# Tuning a nanobody against a PapB/FocB family regulator

The target is a PapB/FocB family fimbrial expression transcriptional regulator from Shewanella sp. Actino-trap-3, possibly just one domain of the protein. The binder is a 119-residue nanobody (VHH).

Target sequence: MNYLIQGGEPAERLQLLLQLTRIDSVEVIEALRSHYIYGLSKGNAAAVNCIEKSNLTRAIQRINEVAEVIEKVKALDWNKFGYKFEPREVA

Starting binder: QVQLVESGGGLVQAGGSLRLSCAASGYTSSIEFMGWYRQAPGKERELVAGIEIESGKTYYADSVKGRFTISRDNAKNTVYLQMNSLKPEDTAVYYCAAILRLSPRPAYWGQGTQVTVSS

This is the structural model for those sequences.
């Protein structure tokens, strides 16, 4: 399940995905950032942030589940519109 | 927008040392992380060392721990990579990167500097 790229995720994308999870531990969030934004391995990201690797693995699984749903929604939008959806601003 | 300029690369014998510098300019107040990445021919780009600007927390790849040290001069918006005990495996183009707080971009990149370690 590879819906996020190690060291290749924009910080804003990770932040938005996190909003769709119940992950609220500062240490787990920082480990996710270390892995996906800064590019550390899972083991190093967990170690530097003082969490168990298993906790980071569960968080990675959870955020990939959310990202998978988002990609499915984007695919349906792409099939319908053929372009990026832009939400309408409220006047 | 941020501009990054690397310097300090070159040719060095195995066991030698080099010090890379990366000077940031432009909208530098939003930088939350600066790091050094490297890419050897035929390989993927990898994080070598990085530093969080606010906390000073440092990050190192396992392959360089104990040999490389990242540091920062806050007054100059410059990060340094001190590379000691260089090995031929360290030969790569080294890129400086800056990651901005709340940016839709993954990172801002320098043009890279070649480091070549001869045996």
């Amino acid at each position: 399940m590879n819906y996020l790229i190690q060291g290749g995720e924009p910080a804003e994308r990770l932040q938005l995905l996190l909003q769709l999870t119940r992950i609220d531990s500062v240490e787990v969030i920082e480990a996710l950032r270390s892995h996906y934004i800064y590019g550390l391995s899972k083991g190093n990201a967990a170690a530097v942030n003082c969490i168990e690797k298993s906790n980071l693995t569960r968080a990675i699984q959870r955020i990939n589940e959310v990202a998978e749903v988002i990609e499915k929604v984007k695919a349906l939008d792409w099939n319908k519109f053929g372009y990026k959806f832009e939400p309408r601003e409220v006047a | 927008q941020v501009q990054l300029v690397e310097s300090g690369g070159g040719l060095v014998q195995a066991g030698g040392s080099l010090r890379l510098s990366c000077a940031a300019s432009g909208y530098t107040s939003s930088i939350e992380f600066m790091g050094w990445y490297r890419q050897a021919p035929g390989k993927e780009r990898e994080l070598v060392a990085g530093i969080e600007i606010e906390s000073g927390k440092t990050y190192y790849a396992d392959s360089v721990k104990g040999r490389f040290t990242i540091s920062r001069d806050n007054a100059k918006n410059t990060v340094y990579l001190q590379m000691n005990s260089l090995k031929p495996e360290d030969t790569a183009v080294y890129y400086c990167a800056a990651i901005l707080r709340l940016s839709p971009r993954p990172a801002y990149w320098g043009q890279g500097t070649q480091v070549t370690v001869s045996s």

The site is a helical surface around target R33, I37, Y38 and V48, together with loop residues such as P10, G39 and L40. Numbering runs sequentially along each chain, with no antibody scheme. All structures here are modelled and all binding outcomes are predicted from those models, so nothing is measured.

At the start, binder F33, E52, Y59 and I99 pack around target Y38. Binder E32 hydrogen-bonds to that tyrosine and forms a salt bridge with target R33. From the framework, binder Y37 hydrogen-bonds to the backbone of target Y38, and binder L47 rests on target G39 and L40. Binder K57 reaches target V48 and N49.

Every swap is in the binder. Each variant is built on, and compared with, the best design so far, which I call the reference.

## 1. Y59F and L102M

After Y59F and L102M, the binder is predicted to hold the target more tightly than the starting design does. Position 59 in CDR2 loses its hydroxyl but keeps its ring against target Y38, L40 and V48, a largely hydrophobic patch. In CDR3, L102 only grazes target E12 and Q15, whereas M102 packs against them. Methionine's longer, flexible chain may reach their aliphatic portions more easily, though the gain can't be assigned to either swap alone. Both enter the reference.

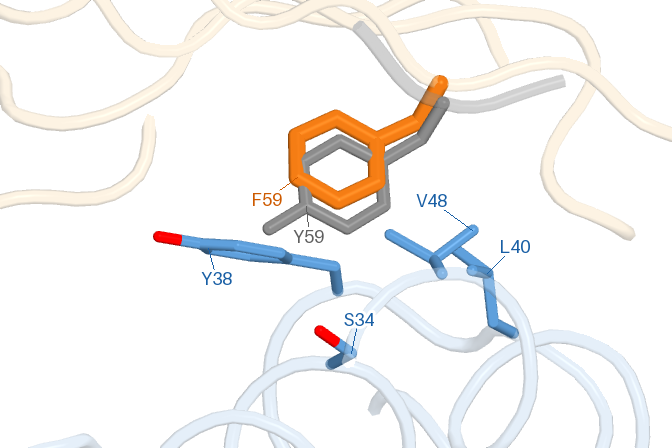
Y59F beside target S34, Y38, L40 and V48, with the old side chain gray, the new one orange and target residues blue. Throughout, dashed lines are the polar contacts of just the one model drawn; the text goes by what most predictions agree on, which may be fewer bonds.

## 2. F33Y and P104H

Against the reference, F33Y with P104H likely loses on binding by a wide margin. The model cannot place this variant reliably, so there are no new contacts to read. In the reference, F33 in CDR1 packs on target Y38, while P104 in CDR3 just brushes target P10 and E12. An added hydroxyl at a packed position and a looser loop backbone are both possible causes.

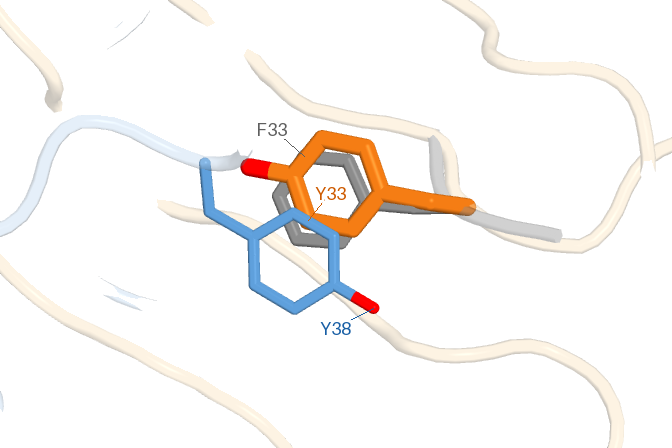
F33Y near target Y38, with the variant overlaid on the reference pose.

## 3. P106Y

P106Y greatly weakens predicted binding, and no dependable pose emerges. The original CDR3 proline sits against target G8 and P10 and restricts its own backbone. Tyrosine is both larger and less constrained, and this particular reference apparently doesn't accommodate the change. It is not kept.

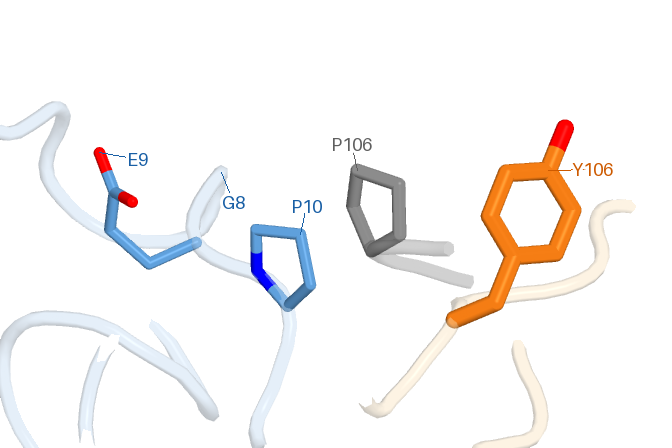
P106Y superimposed on the reference pose, next to target G8, E9 and P10.

## 4. L100F

With L100F, the binder is expected to hold on far more loosely than the reference, and its placement becomes uncertain. L100 in CDR3 makes only a glancing contact with target A11, so the contacts don't explain the drop. Perhaps the leucine supports the shape of the loop in a way a rigid ring can't.

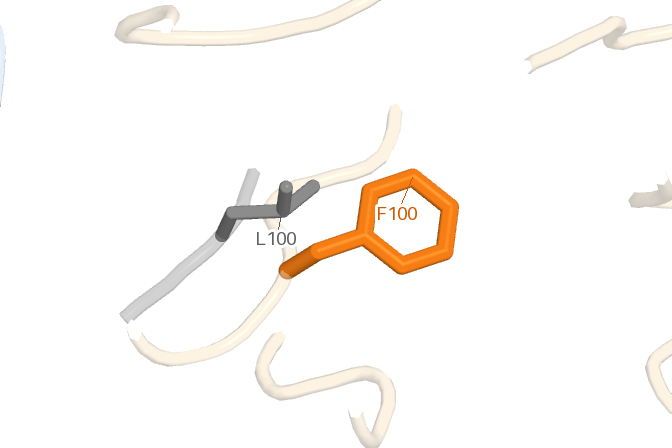
L100F on the reference pose, with no target residue near enough to draw.

## 5. F59Y and R105E

Compared with the reference, F59Y plus R105E likely ties on binding. The restored tyrosine packs on target Y38, L40 and V48 just as phenylalanine does. Position 105 in CDR3 skims target P10 with either charge. The simplest reading is that the hydroxyl at 59 and the charge at 105 matter little, although opposing effects could cancel. The reference stays as it is.

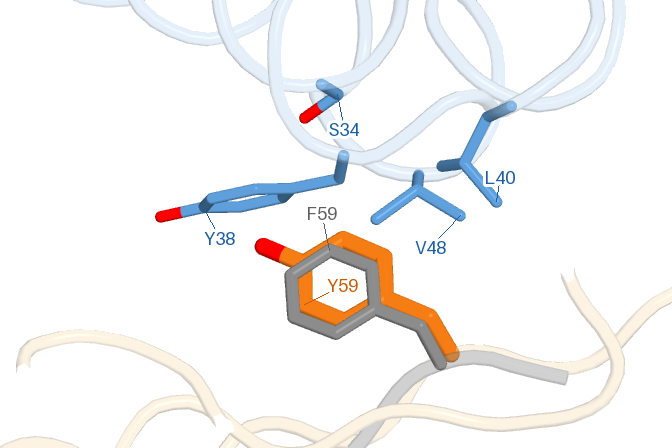
F59Y among target S34, Y38, L40 and V48.

## 6. F33T, R105M and P106I

Together, F33T, R105M and P106I sharply weaken binding in the prediction, leaving no trustworthy pose. Threonine is too small to reproduce the ring that F33 lays on target Y38. The variant also gives up the proline that meets target G8 and P10. R105 has little contact to lose, making it the least obvious suspect, but the effects can't be separated.

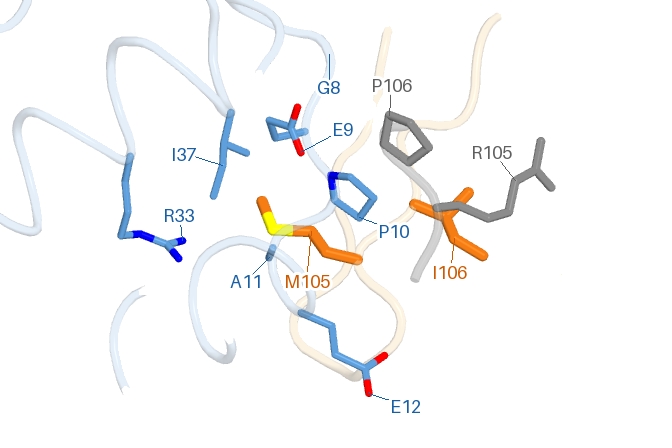
R105M and P106I on the reference pose, near target G8, E9, P10, A11, E12, R33 and I37.

## 7. I99W, P104L and P106M

After I99W, P104L and P106M, the binder's predicted grip is much looser than the reference's, with no convincing pose. I99 in CDR3 normally fits against target I37 and Y38, where tryptophan may be too bulky. Replacing both prolines also removes backbone restraint from the part of the loop facing target P10. Either could unseat the binder.

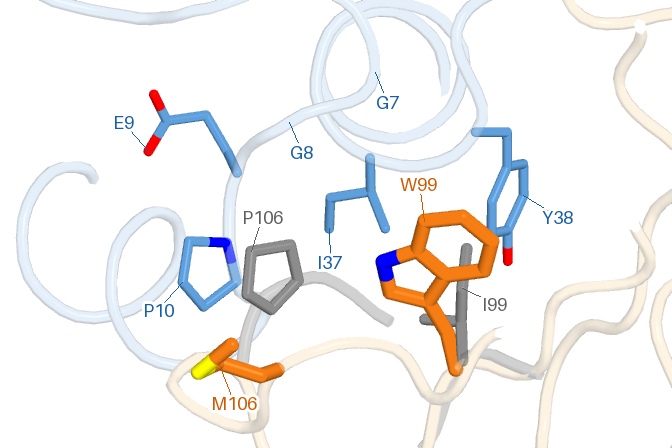
I99W and P106M overlaid on the reference pose, with target G7, G8, E9, P10, I37 and Y38.

## 8. F33Y

Against the reference, F33Y alone likely loses heavily on binding, again without a reliable pose. This shows that the swap is sufficient for a drop like that of variant 2, with no help from P104H. The only addition is a hydroxyl. I infer that the fit around F33 and target Y38 is exacting, with no room or no partner for a polar tip.

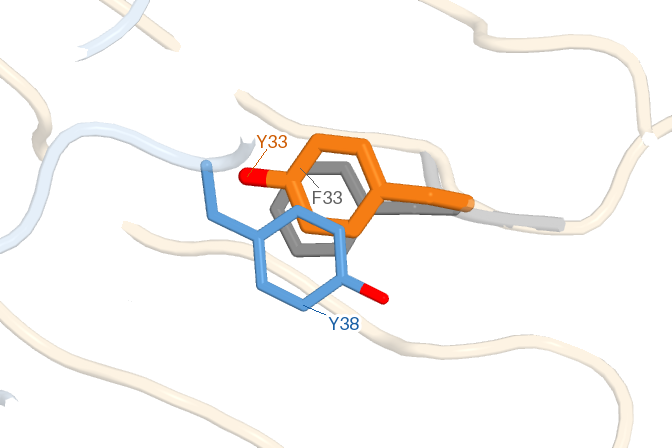
F33Y and target Y38, shown with the variant laid over the reference pose.

## 9. F59I, S103K and R105M

The combination of F59I, S103K and R105M is computed to weaken binding severely, and the model settles on no pose it trusts. Isoleucine is hydrophobic but may not span target Y38, L40 and V48 as a flat ring does. S103 in CDR3 makes backbone-to-backbone hydrogen bonds with target A11 and E12, and a long lysine could obstruct that close approach. Neither these swaps nor the peripheral R105M can be singled out.

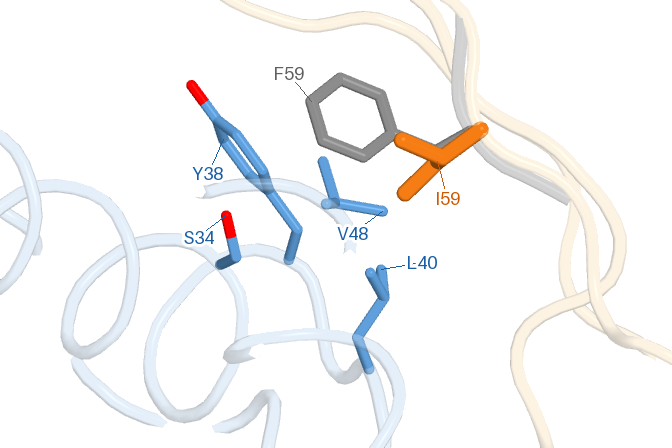
F59I placed on the reference pose beside target S34, Y38, L40 and V48.

## 10. I99L, P104L and R105S

With I99L, P104L and R105S, the binder is predicted to hold on more loosely than the reference. The swapped sites change little: L99 still packs on target I37 and Y38, L104 grazes target E12 but no longer P10, and S105 brushes target P10.

The clearer losses are next door. Binder M102 stops packing on target E12, and binder S103 loses its backbone hydrogen bonds to target A11 and E12. Hydrogen bonds gained from binder K57 to the target V48 backbone and from binder D62 to target N44 apparently don't compensate. This suggests that swaps in CDR3 can act by shifting their neighbours.

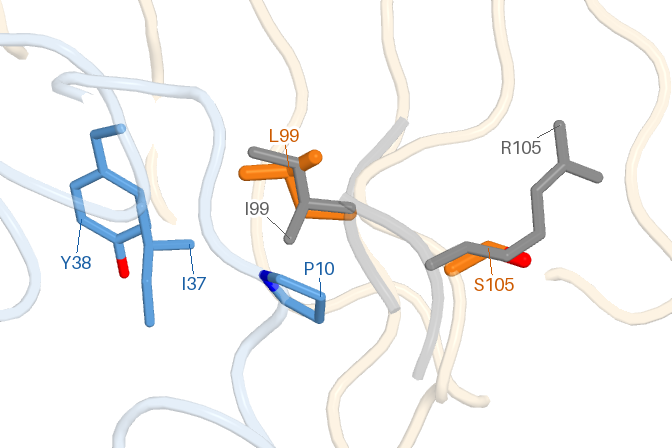
I99L and R105S with target P10, I37 and Y38.

## 11. F59L and I99F

Relative to the reference, F59L with I99F likely loses badly on binding, and the pose is uncertain. Both original residues pack on target Y38, with F59 also covering target L40 and V48, and I99 meeting target I37. The variant takes a ring from one position and adds one at the other. As in variants 7 and 9, shape seems to matter beyond hydrophobicity, though neither swap is tested alone.

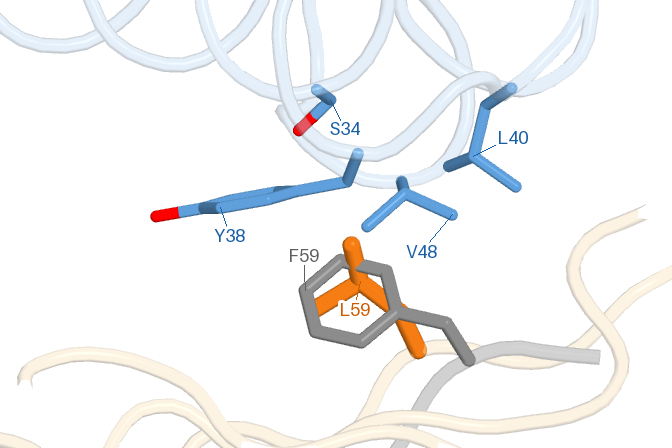
F59L next to target S34, Y38, L40 and V48.

## 12. E52Q

E52Q strengthens predicted binding. In the reference, this CDR2 glutamate packs on and hydrogen-bonds to target Y38, but it also sits close to the like charge of target E30. Glutamine keeps the Y38 contacts and hydrogen-bonds to E30 as well. An amide of nearly the same shape plausibly turns a repulsion into an attraction.

The bonds from binder K57 to the target V48 backbone and from binder D62 to target N44 appear here too. They also occur in variant 10, so they don't guarantee a gain. E52Q joins the reference.

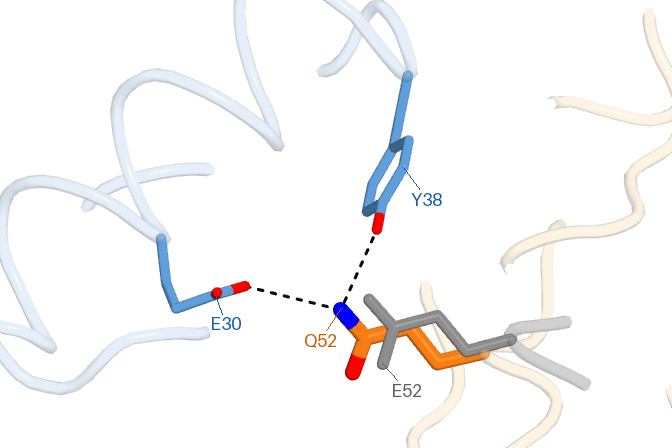
E52Q with target E30 and Y38.

## 13. P104S

After P104S, the binder is expected to hold on about as tightly as the reference. Serine, like proline, makes only slight contact with target P10 and E12. Proline's rigidity therefore seems dispensable here, at least with a small replacement. The reference keeps P104.

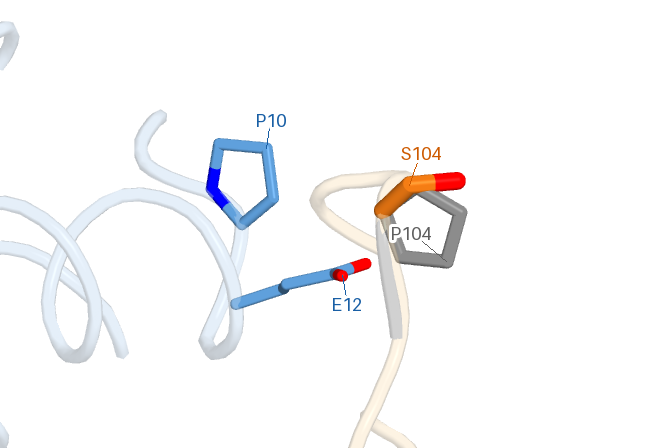
P104S near target P10 and E12.

## 14. F33I, T58I and S103T

Against the reference, F33I, T58I and S103T together likely lose a great deal of binding, and no credible pose is found. Isoleucine removes the F33 ring from target Y38. Threonine adds a branch beside the backbone at 103, which hydrogen-bonds to the backbone of target E12. T58 in CDR2 has no consistent target contact. Given the other results at 33, that swap is a reasonable suspect, but it isn't isolated.

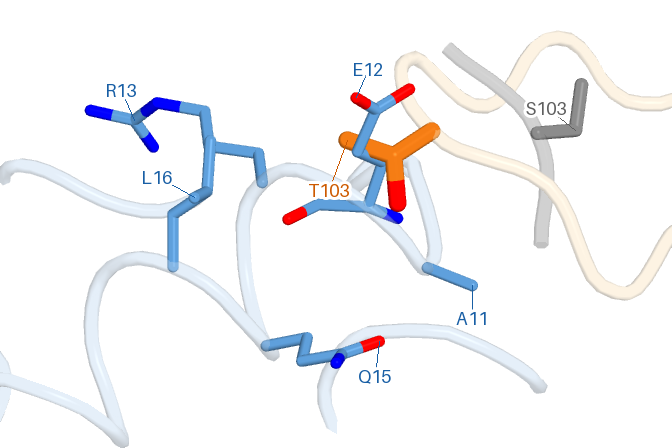
S103T overlaid on the reference pose, with target A11, E12, R13, Q15 and L16.

## 15. R101D and P106W

R101D with P106W greatly weakens modelled binding, and the binder adopts a different pose. In the reference, R101 in CDR3 lightly touches target A11 and R33, and P106 packs on target G8 and P10. Neither replacement keeps a steady target contact. An aspartate might look like a partner for target R33, but no such salt bridge forms. Which swap moves the binder is unclear.

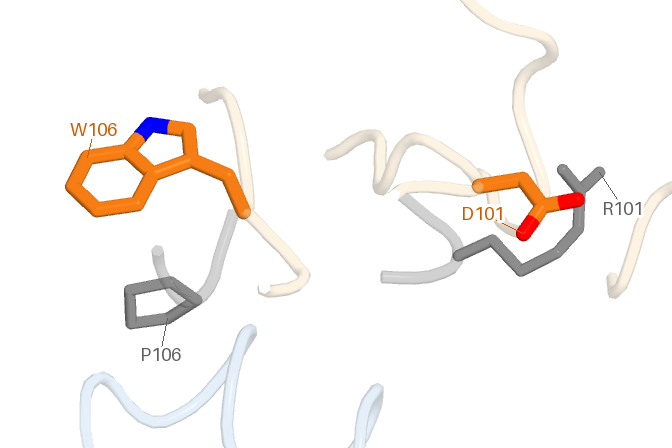
P106W and R101D, with the old binder laid onto the new pose and no target residue close enough to draw.

## 16. P104S, R105E and P106Y

After P104S, R105E and P106Y, the binder is predicted to hold the target more tightly than the reference does. S104 and E105 remain marginal, the former near target P10 and E12 and the latter near P10. Y106 extends well beyond proline's contacts with target G8 and P10. It packs along target G7 through P10 and against I37, and hydrogen-bonds to the backbones of G7 and I37.

Those contacts plausibly explain the gain, yet P106Y alone fares very poorly in variant 3. Freeing the backbone at 104 may let the ring settle, but E105 and Q52 also differ from that variant, so the enabling change is unknown. All three swaps are kept.

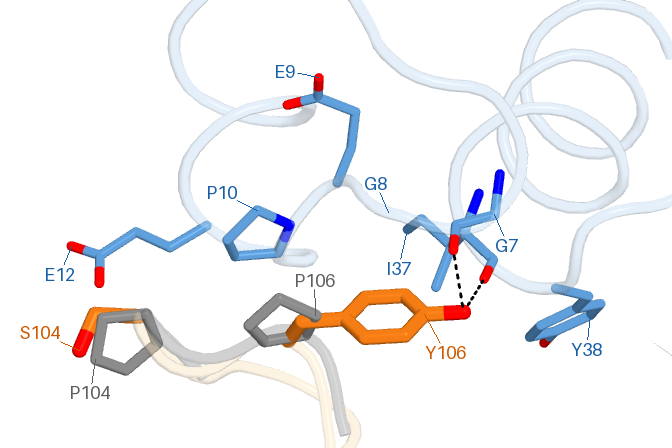
P106Y and P104S with target G7, G8, E9, P10, E12, I37 and Y38.

## What the predictions favor

Variant 16 is the best design overall, carrying E52Q, Y59F, L102M, P104S, R105E and P106Y. Its predicted binding is far better than the starting design's, with moderate confidence in the modelled interface.

Final binder: QVQLVESGGGLVQAGGSLRLSCAASGYTSSIEFMGWYRQAPGKERELVAGIQIESGKTFYADSVKGRFTISRDNAKNTVYLQMNSLKPEDTAVYYCAAILRMSSEYAYWGQGTQVTVSS

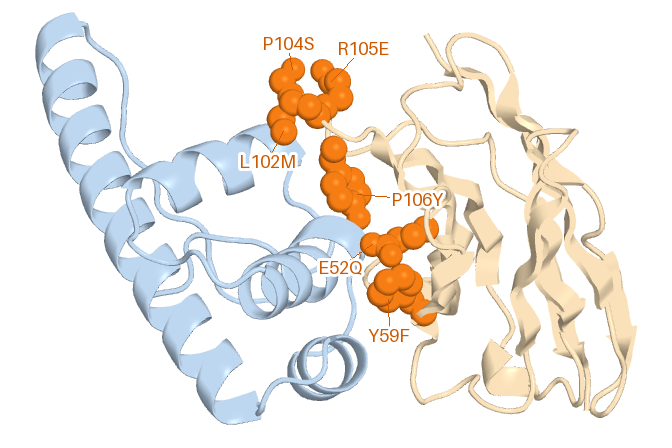
The final complex, with the target pale blue, the binder pale orange and side chains that differ from the start as orange spheres.

The predictions favor a close fit around target Y38: phenylalanine at binder 33, an aromatic ring at 59, and neutral glutamine at 52, near target E30. Isoleucine at 99 suits target I37. Around this core, the best model retains binder E32 paired with target R33, binder Y37 and L47 on target Y38 through L40, and binder K57 on target V48 and N49. Binder D62 and K65 hydrogen-bond to target N44.

In CDR3, they favor M102 against target E12 and Q15, and S103 bonded to the backbone of target E12. Tyrosine at 106 can engage the target's G7 to P10 loop, but is favored only in the company of S104, E105 and Q52.

They argue against an acid at binder 52, a hydroxyl on the ring at 33, and phenylalanine at 100. Less certainly, because these come only in combinations, they disfavor non-aromatic residues at 33 or 59, rings at 99 and larger side chains at 103.